The target was the murein hydrolase activator NlpD from Mycobacteroides franklinii.

Target sequence: MGVRIENAVGTPVLAAADGLITRAGTLASNDTVVAIQHPDGVVTQYWHVDTWVVSPSQPVKAGEQIATFGENRHADGLYFQVSRDGKPTDARAWLASHGAQLGLLEF

Starting antibody Fv, numbered sequentially along each chain: VH: QVQLVESGAEVKKPGSSVKVSCKASGGTFTYAYFSWVRQAPGRGLEWMGRFDFYFGTANYAQNFPGRVTITADKSTSTVYMELRSLTSDDTAVYYCARGSPINPELVWGQGTMVTVSS VL: AIRMTQSPSTLSASVGDRVTITCRASQTVYDYLAWYQQKPGKAPKLLIYDASNLHSGVPSRFSGSGSGTEFTLTISSLQPDDFATYYCQQNGYSPVLTFGQGTRLEIK

Backbone model:
Amino acid sequence: MGVRIENAVGTPVLAAADGLITRAGTLASNDTVVAIQHPDGVVTQYWHVDTWVVSPSQPVKAGEQIATFGENRHADGLYFQVSRDGKPTDARAWLASHGAQLGLLEF
Amino acid sequence: QVQLVESGAEVKKPGSSVKVSCKASGGTFTYAYFSWVRQAPGRGLEWMGRFDFYFGTANYAQNFPGRVTITADKSTSTVYMELRSLTSDDTAVYYCARGSPINPELVWGQGTMVTVSS
Amino acid sequence: AIRMTQSPSTLSASVGDRVTITCRASQTVYDYLAWYQQKPGKAPKLLIYDASNLHSGVPSRFSGSGSGTEFTLTISSLQPDDFATYYCQQNGYSPVLTFGQGTRLEIK
Repeated sequence: MGVRIENAVGTPVLAAADGLITRAGTLASNDTVVAIQHPDGVVTQYWHVDTWVVSPSQPVKAGEQIATFGENRHADGLYFQVSRDGKPTDARAWLASHGAQLGLLEF
Repeated sequence: QVQLVESGAEVKKPGSSVKVSCKASGGTFTYAYFSWVRQAPGRGLEWMGRFDFYFGTANYAQNFPGRVTITADKSTSTVYMELRSLTSDDTAVYYCARGSPINPELVWGQGTMVTVSS
Repeated sequence: AIRMTQSPSTLSASVGDRVTITCRASQTVYDYLAWYQQKPGKAPKLLIYDASNLHSGVPSRFSGSGSGTEFTLTISSLQPDDFATYYCQQNGYSPVLTFGQGTRLEIK
């Protein structure tokens, strides 16, 4: 469903596609997230980021920095998820169909 | 402050269509989402779909396949929901509700009663 | 699709009681859970957003807690104005919103 992506601390996390920021911050659980709404009911979520540089209602373009990779807070770096029309989808397949985006590394 | 005013009550025959309007005033529309939510008498709330002003497109609940169209007219700040092939099961109050990424909590219209009877 | 299940479906209580309503999601909705109050003939009114944040103007006797799949709405000392139907609502999977089936809070 989602994929774990590791990179050096401080490495930029880049938006996977054009969209609109809908969430950027820390939940009560201390989990951090940036979420991007895309066309056609698609949402990408970037969990466990260290620092985010975007705010809700901010437009972003593919490849634009949205956050940084941080230390492993939940065992394993950045956790990337994709949903379409509220249904979780295969994040690895989604990334492949959108090309390898700069700043996100596969395992 | 955002306010939403919906069109008046409708009485429809089975097989026909209804189009409900939701006029918004106050606030900005650039990033707004407008959902349509219905409530049959004595029943719970059911999300039907939403229009996203930023993308200019709509997304729909799966349980209304091909029956719902949600559109907007930016020049009049009005969002529309059309429901086709009506049956008595579609008798409900139809609400429009606005949110945005900054304010995801919903601001609701007053509701539009649609009655489907022969 | 995500299902939201509230319990109990109906709750009878007296003024001054502490009441708790629960909402269970069929999969994690993280903290993205709101609570709404609805009185007959009226649109729903927001009480709690993001699981635990009290909306402006809502009395402090209302509180929310939980994350993931389990959430609670608590009224610490029930008042006459609180007899209504309560709905949880998730928005963790935009653009879809999902409401619980509702909990009717009635006077004992």

All structures and outcomes were obtained by computation, and none was measured in an experiment.

## Candidate 1: H:31 and L:31

Serine in place of H:Tyr31, together with methionine in place of L:Asp31, gave a far poorer predicted binder than the starting design, which served as the first reference. (H: and L: mark the binder's heavy and light chains; residues without a prefix are the target's.)

H:Tyr31 had rested against Leu20 and Ser57, while L:Asp31 had touched Leu27 and hydrogen-bonded to the backbone of Ala28. The candidate could not be placed reliably on the target. Serine lacks the ring and methionine the carboxylate, so either loss, or both, could have been responsible.

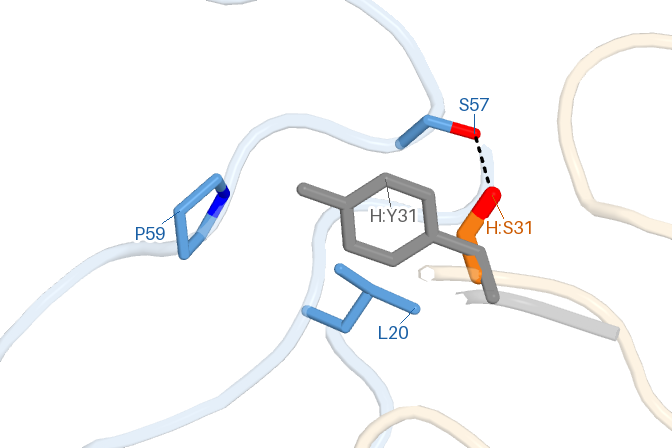
Serine in place of H:Tyr31 near Leu20, Ser57 and Pro59, with the old side chain gray, the new one orange and target residues blue. Each close-up shows one of several predicted models, with close polar atoms joined by dashes; some don't hold up in repeat predictions, and the text doesn't count them.

## Candidate 2: L:94 and L:96

With arginine in place of L:Ser94 and lysine in place of L:Val96, the design became a much poorer predicted binder. In CDR-L3, the serine had made a hydrogen bond to Gln37 and the valine had lain against Asp85 and Gly86. No dependable binding mode emerged. Although Asp85 might seem a natural partner for lysine, the long, positively charged side chains may together have been too bulky for this spot.

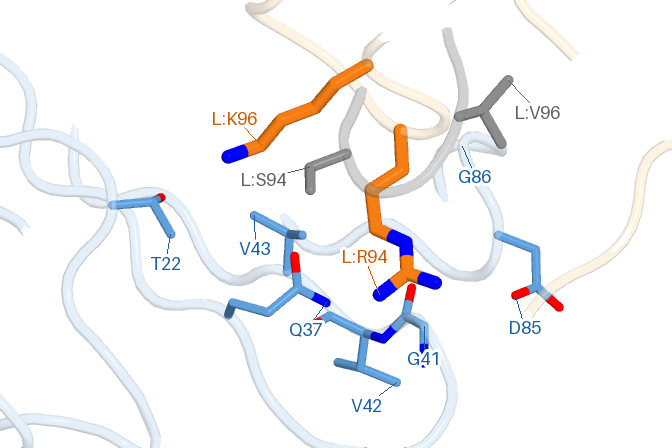
Arginine in place of L:Ser94 and lysine in place of L:Val96, overlaid on the earlier design's pose near Gln37, Val43, Asp85 and Gly86.

## Candidate 3: H:52

Tyrosine in place of H:Asp52 also produced a far poorer predicted binder. The aspartate, in CDR-H2, had only grazed Gln37, yet the model found no convincing complex once it was replaced. So faint a contact did not explain the result. Possibly the ring had no room, or the aspartate had helped to shape its loop.

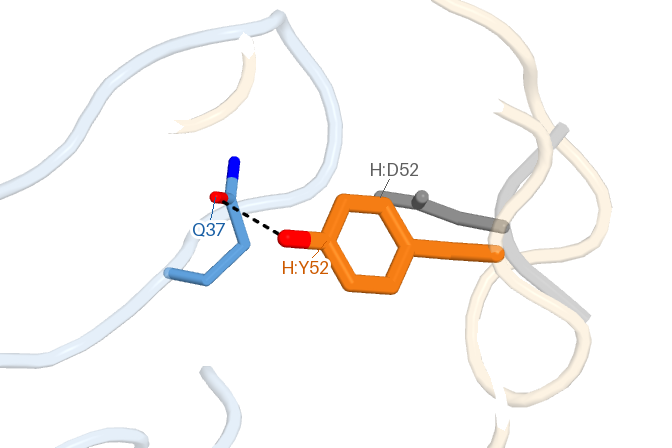
Tyrosine in place of H:Asp52 beside Gln37.

## Candidate 4: H:33 and L:32

Phenylalanine in place of both H:Tyr33 and L:Tyr32 made a better predicted binder, which became the reference. Each edit removed a hydroxyl and kept the ring. H:Tyr33 had only brushed Thr22, and H:Phe33 had no persistent contact with the target. L:Phe32 kept the tyrosine's packing against Arg23 and Leu27 and also reached Trp47. A less polar ring plausibly suited the leucine and tryptophan, but the gain could not be assigned to either edit alone.

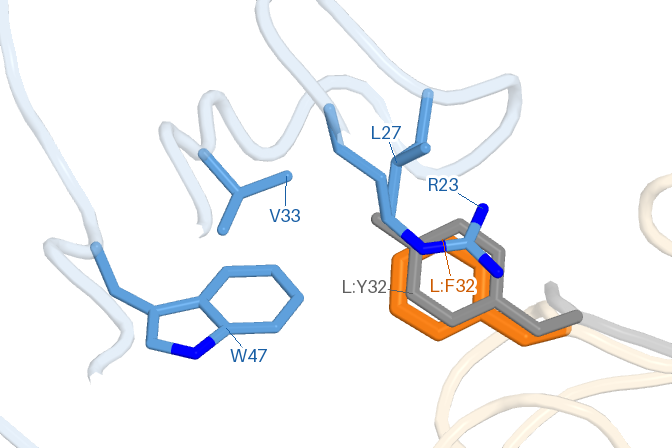
Phenylalanine in place of L:Tyr32 among Arg23, Leu27, Val33 and Trp47.

## Candidate 5: H:55

Leucine in place of H:Phe55 left a far poorer predicted binder. In the reference, this CDR-H2 ring lay across Leu20, Gln37, His38 and Pro39. With leucine, the position of the antibody on the target became uncertain. Hydrophobicity alone was evidently not enough, and the patch probably needed a flat ring that a smaller, branched side chain could not imitate.

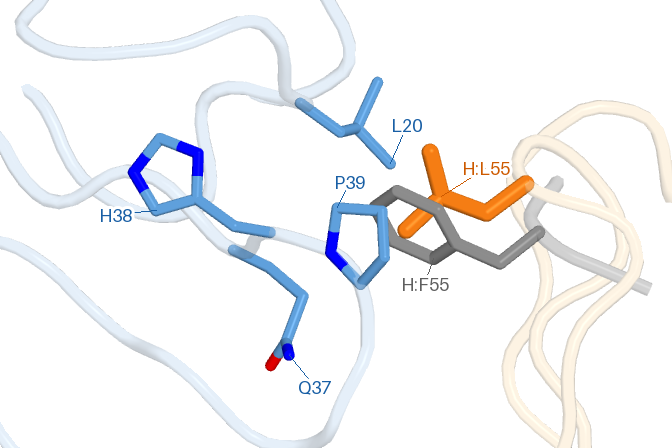
Leucine in place of H:Phe55 near Leu20, Gln37, His38 and Pro39.

## Candidate 6: L:31

The candidate with asparagine in place of L:Asp31 was a poorer predicted binder. In the reference, the aspartate touched Leu27 and hydrogen-bonded to both the backbone and the side chain of Ser29. Asparagine only skimmed Leu27, Ala28 and Ser29. The contact of L:Phe32 with Trp47 and the salt bridge from L:Asp50 to Arg23 also disappeared. Since the old and new residues are nearly the same size, the charged carboxylate, a stronger hydrogen-bond acceptor than an amide, appeared to matter.

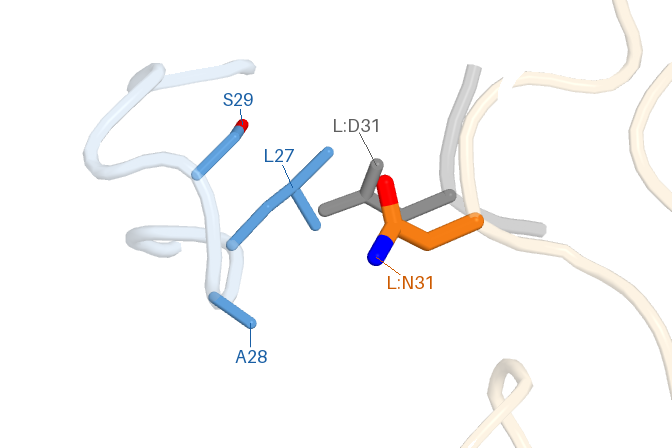
Asparagine in place of L:Asp31 beside Leu27, Ala28 and Ser29.

## Candidate 7: L:30

Threonine in place of L:Tyr30 resulted in a poorer predicted binder. The CDR-L1 tyrosine had packed against Trp47 and hydrogen-bonded to Gln81. Threonine still met Trp47 but lost the bond, presumably because its hydroxyl sits much closer to the backbone. In the heavy chain, H:Phe55 lost touch with Leu20.

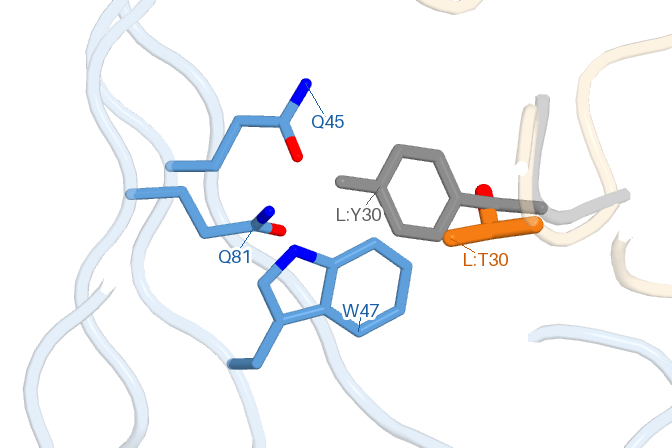
Threonine in place of L:Tyr30 near Gln45, Trp47 and Gln81.

## Candidate 8: L:30

Arginine in place of L:Tyr30 gave a much poorer predicted binder. No trustworthy complex was obtained, so nothing could be seen to replace the contacts with Trp47 and Gln81. Arginine is long and can stack on tryptophan, but its charge and flexibility may have made it a weak substitute for a rigid, neutral ring.

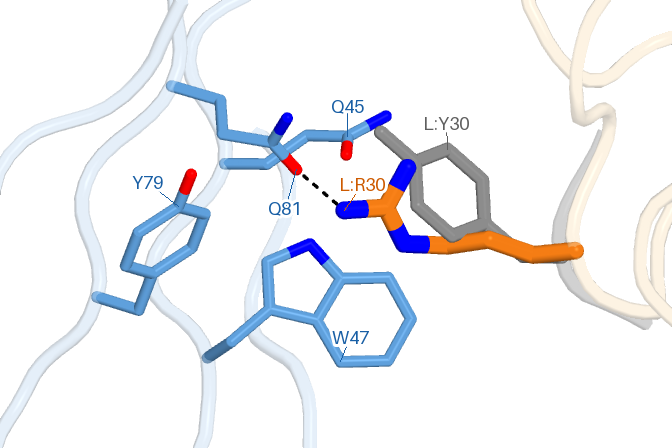
Arginine in place of L:Tyr30 near Gln45, Trp47, Tyr79 and Gln81.

## Candidate 9: H:54 and L:93

Combining arginine in place of H:Tyr54 with histidine in place of L:Tyr93 yielded a far poorer predicted binder. H:Tyr54 had covered Leu20 and Pro59, and L:Tyr93 had lain along Ser83, Gly86 and Pro88. The candidate had no well-defined placement. Both edits put more polar groups where a tyrosine had met a proline, which probably weakened the packing, though their separate effects remained unknown.

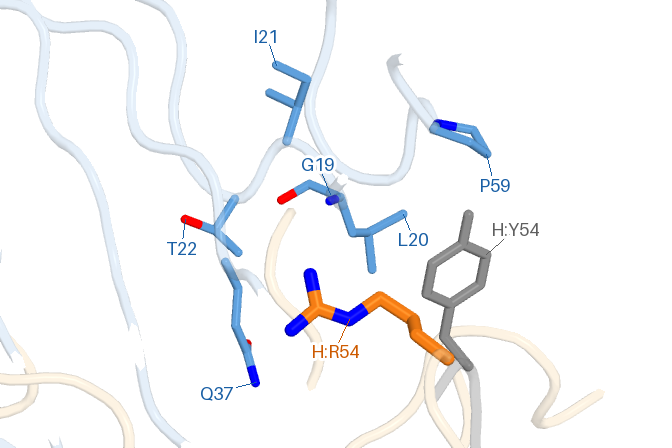
Arginine in place of H:Tyr54, overlaid on the earlier design's pose near Leu20, Thr22, Gln37 and Pro59.

## Candidate 10: H:101 and L:94

Tyrosine in place of H:Pro101 and threonine in place of L:Ser94 together made a poorer predicted binder. The CDR-H3 proline had fitted against Thr22, Pro56 and Ser57. Tyrosine kept Thr22 but otherwise lay against Leu20 and Gln37, while L:Thr94 preserved the serine's hydrogen bond to Gln37.

L:Gln27 gained a contact with Pro88, but H:Arg50 lost its bond to Gln37, H:Tyr54 left Pro59 and H:Ile102 left Pro56. This pattern suggested that the larger ring had disturbed the heavy-chain loops, although neither edit was tested alone.

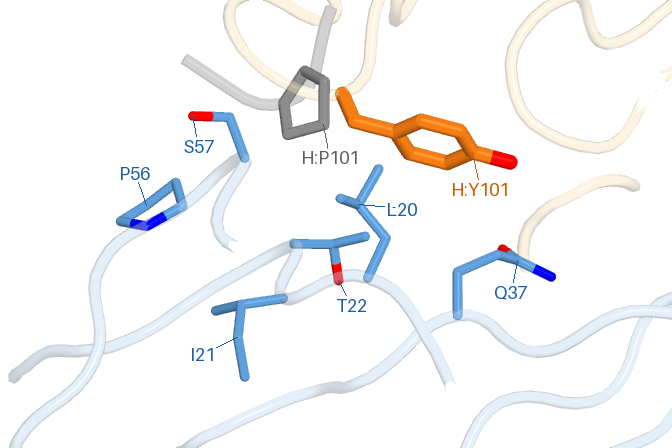
Tyrosine in place of H:Pro101 among Leu20, Thr22, Gln37, Pro56 and Ser57.

## Candidate 11: L:31

Glutamate in place of L:Asp31 gave a better predicted binder and was carried forward in the new reference. It kept the contact with Leu27 and the hydrogen bonds to Ser29, and added packing against Ser29 and a bond to the backbone of Ala28. The extra methylene probably let the same negative charge reach further along this target loop, where backbone NH groups and a serine hydroxyl are good partners for a carboxylate.

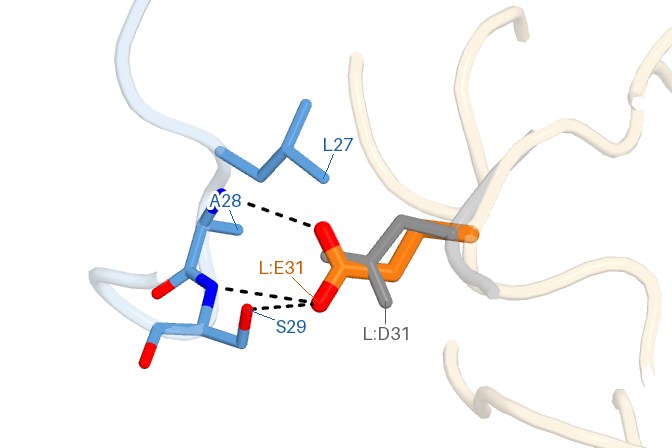
Glutamate in place of L:Asp31 beside Leu27, Ala28 and Ser29.

## Candidate 12: H:33

With isoleucine in place of H:Phe33, the design was a poorer predicted binder. Neither residue had a lasting contact with the target, so the effect seemed indirect. H:Tyr31 lost Pro59 and H:Pro101 lost Pro56 and Ser57, while L:Pro95 picked up Asp85. The ring may have supported the neighbouring heavy-chain loops in a way that isoleucine could not.

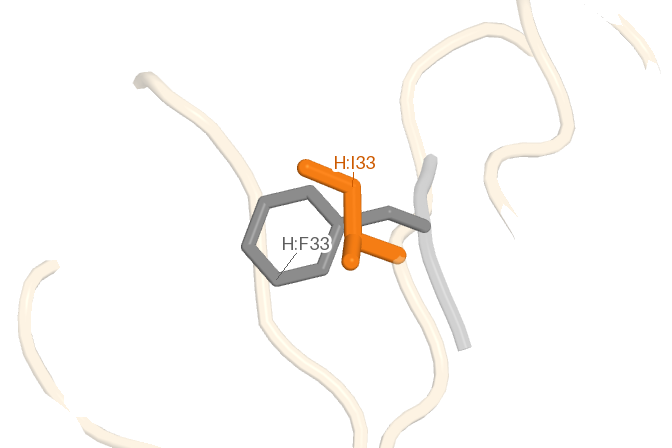
Isoleucine in place of H:Phe33, with no target residue close enough to be drawn.

## Candidate 13: H:31

Arginine in place of H:Tyr31 gave a predicted binder about on a par with the reference, and the tyrosine was retained. The ring had packed against Leu20, Ser57 and Pro59. Arginine kept Leu20 and Pro59 and hydrogen-bonded to the backbone of Ser57. Its long aliphatic stem and polar tip apparently compensated for the ring, so this position did not seem to require an aromatic residue.

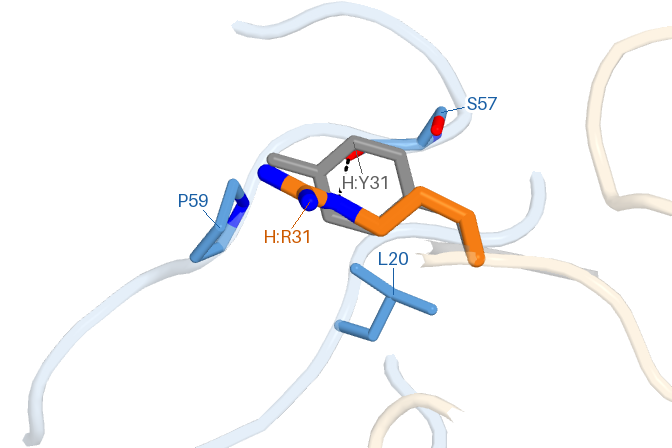
Arginine in place of H:Tyr31 near Leu20, Ser57 and Pro59.

## Candidate 14: H:55

Tryptophan in place of H:Phe55 produced a poorer predicted binder. The larger ring still covered Gln37, His38 and Pro39 but met Gly19 instead of Leu20, and L:Gln27 lost a hydrogen bond to the backbone of Gly86. The setback was smaller than with leucine, which suggested a site that preferred an aromatic ring and fitted phenylalanine's size most closely.

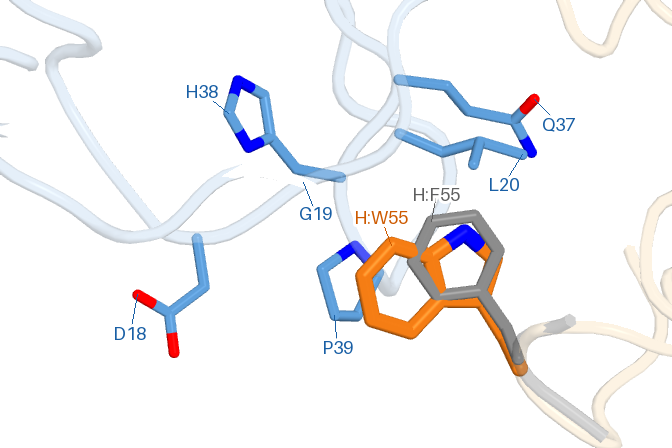
Tryptophan in place of H:Phe55 near Gly19, Leu20, Gln37, His38 and Pro39.

## Candidate 15: L:30 and L:31

Glutamine in place of L:Tyr30, paired with aspartate in place of L:Glu31, made a poorer predicted binder. Glutamine touched Trp47 without bonding to Gln81. Aspartate kept only Leu27, giving up the hydrogen bonds to Ala28 and Ser29, and the bond from L:Gln27 to the Gly86 backbone was lost as well. The aspartate reversed the gain of candidate 11, so glutamine's own share of the decline was unclear.

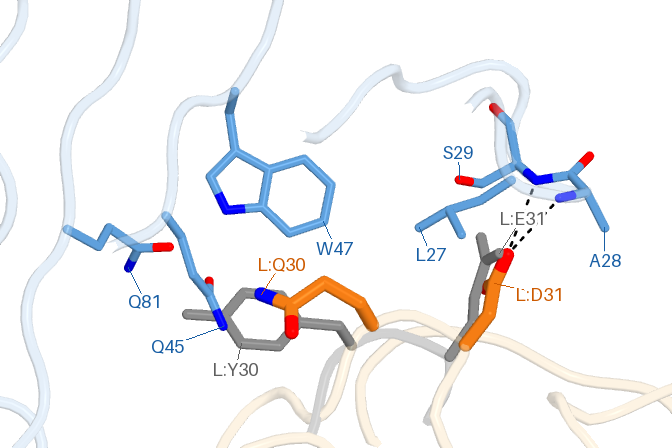
Glutamine in place of L:Tyr30 and aspartate in place of L:Glu31 near Leu27, Ala28, Ser29, Trp47 and Gln81.

## Candidate 16: L:31

Glycine in place of L:Glu31 was likewise a step to a poorer predicted binder. Without a side chain, the position made only a glancing contact with Leu27 and no hydrogen bonds to Ala28 or Ser29. As with asparagine, the result was consistent with a carboxylate securing this part of the interface.

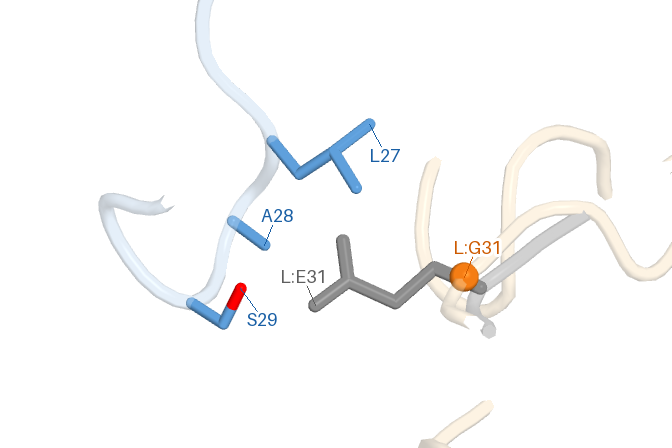
Glycine in place of L:Glu31 beside Leu27, Ala28 and Ser29.

## Candidate 17: H:55 and L:30

Serine in place of H:Phe55 and asparagine in place of L:Tyr30 gave a far poorer predicted binder. The phenylalanine had spanned Leu20, Gln37, His38 and Pro39, and the tyrosine had engaged Trp47 and Gln81. With small polar residues at both sites, the model could not settle on a binding mode. Earlier single edits had shown each position to be sensitive, so both losses may have contributed.

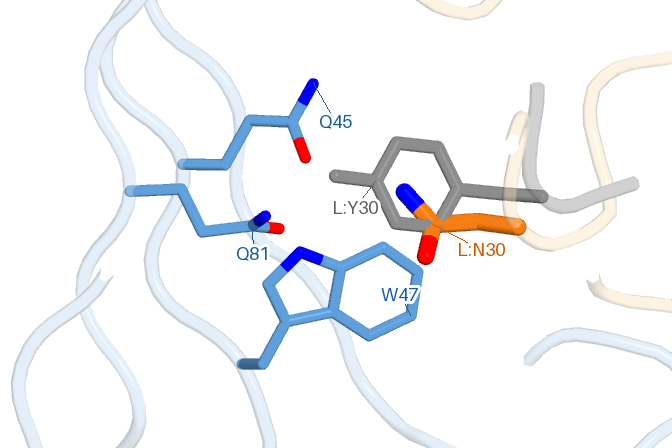
Asparagine in place of L:Tyr30 near Gln45, Trp47 and Gln81.

## Candidate 18: L:95

Valine in place of L:Pro95 yielded a better predicted binder, which became the reference. The proline had touched Gly41, whereas valine packed against Gln37. Removing proline's backbone constraint may have let CDR-L3 settle differently. In the new model, L:Ser94 lay against Val43 instead of bonding to Gln37, the backbone of L:Gly92 hydrogen-bonded to Gln45, and H:Asp52 hydrogen-bonded to Gln37.

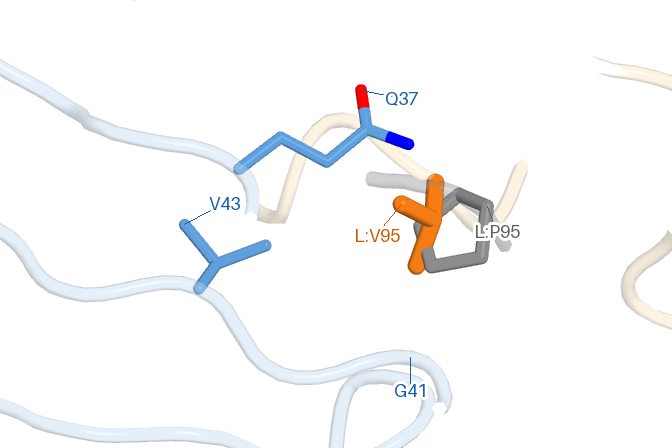
Valine in place of L:Pro95 near Gln37, Gly41 and Val43.

## The final design

Candidate 18 was the best design overall and a far better predicted binder than the start, with a confidently modelled interface. It carried H:Phe33, L:Glu31, L:Phe32 and L:Val95.

Final sequence: VH: QVQLVESGAEVKKPGSSVKVSCKASGGTFTYAFFSWVRQAPGRGLEWMGRFDFYFGTANYAQNFPGRVTITADKSTSTVYMELRSLTSDDTAVYYCARGSPINPELVWGQGTMVTVSS VL: AIRMTQSPSTLSASVGDRVTITCRASQTVYEFLAWYQQKPGKAPKLLIYDASNLHSGVPSRFSGSGSGTEFTLTISSLQPDDFATYYCQQNGYSVVLTFGQGTRLEIK

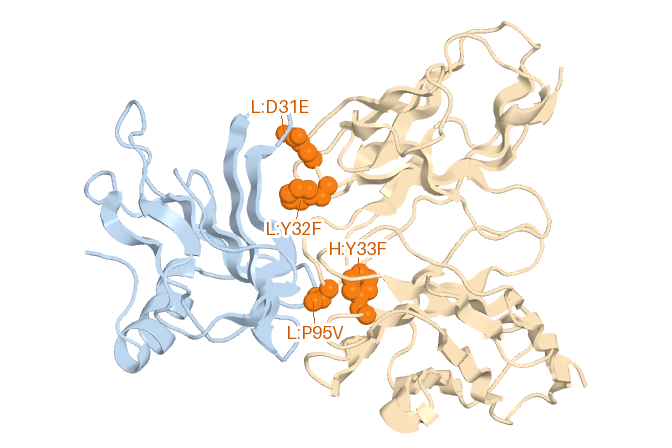
The final complex, with the target pale blue, the binder pale orange and the side chains that differ from the start as orange spheres.

## What the predictions favored

On the heavy chain, the predictions favored phenylalanine at H:55, over Leu20 and Gln37 to Pro39, and tyrosine or arginine at H:31, against Leu20, Ser57 and Pro59. H:Tyr54, H:Pro101 and H:Ile102 completed the packing around Pro56 to Pro59, while H:Arg50 and H:Asp52 hydrogen-bonded to Gln37. Behind these contacts, H:33 did better with a ring than with isoleucine.

On the light chain, they favored a long acidic side chain at L:31 for the Ala28–Ser29 loop, flanked by L:Tyr30 and L:Phe32 against Trp47. The tyrosine's bond to Gln81 was absent from the final model, so its ring may have mattered more than its hydroxyl. L:Asp50 and L:Asn91 supplied polar partners for Arg23. In CDR-L3, valine was preferred to proline at L:95, with L:Tyr93 and L:Val96 packed around Gly86.

The changes to avoid were replacing H:Phe55 or L:Tyr30, shortening or neutralizing L:Glu31, and putting a bulky ring at H:52. On weaker evidence from paired edits, the predictions also disfavored long basic residues at L:94 and L:96, tyrosine at H:101, and more polar replacements for H:Tyr54 and L:Tyr93.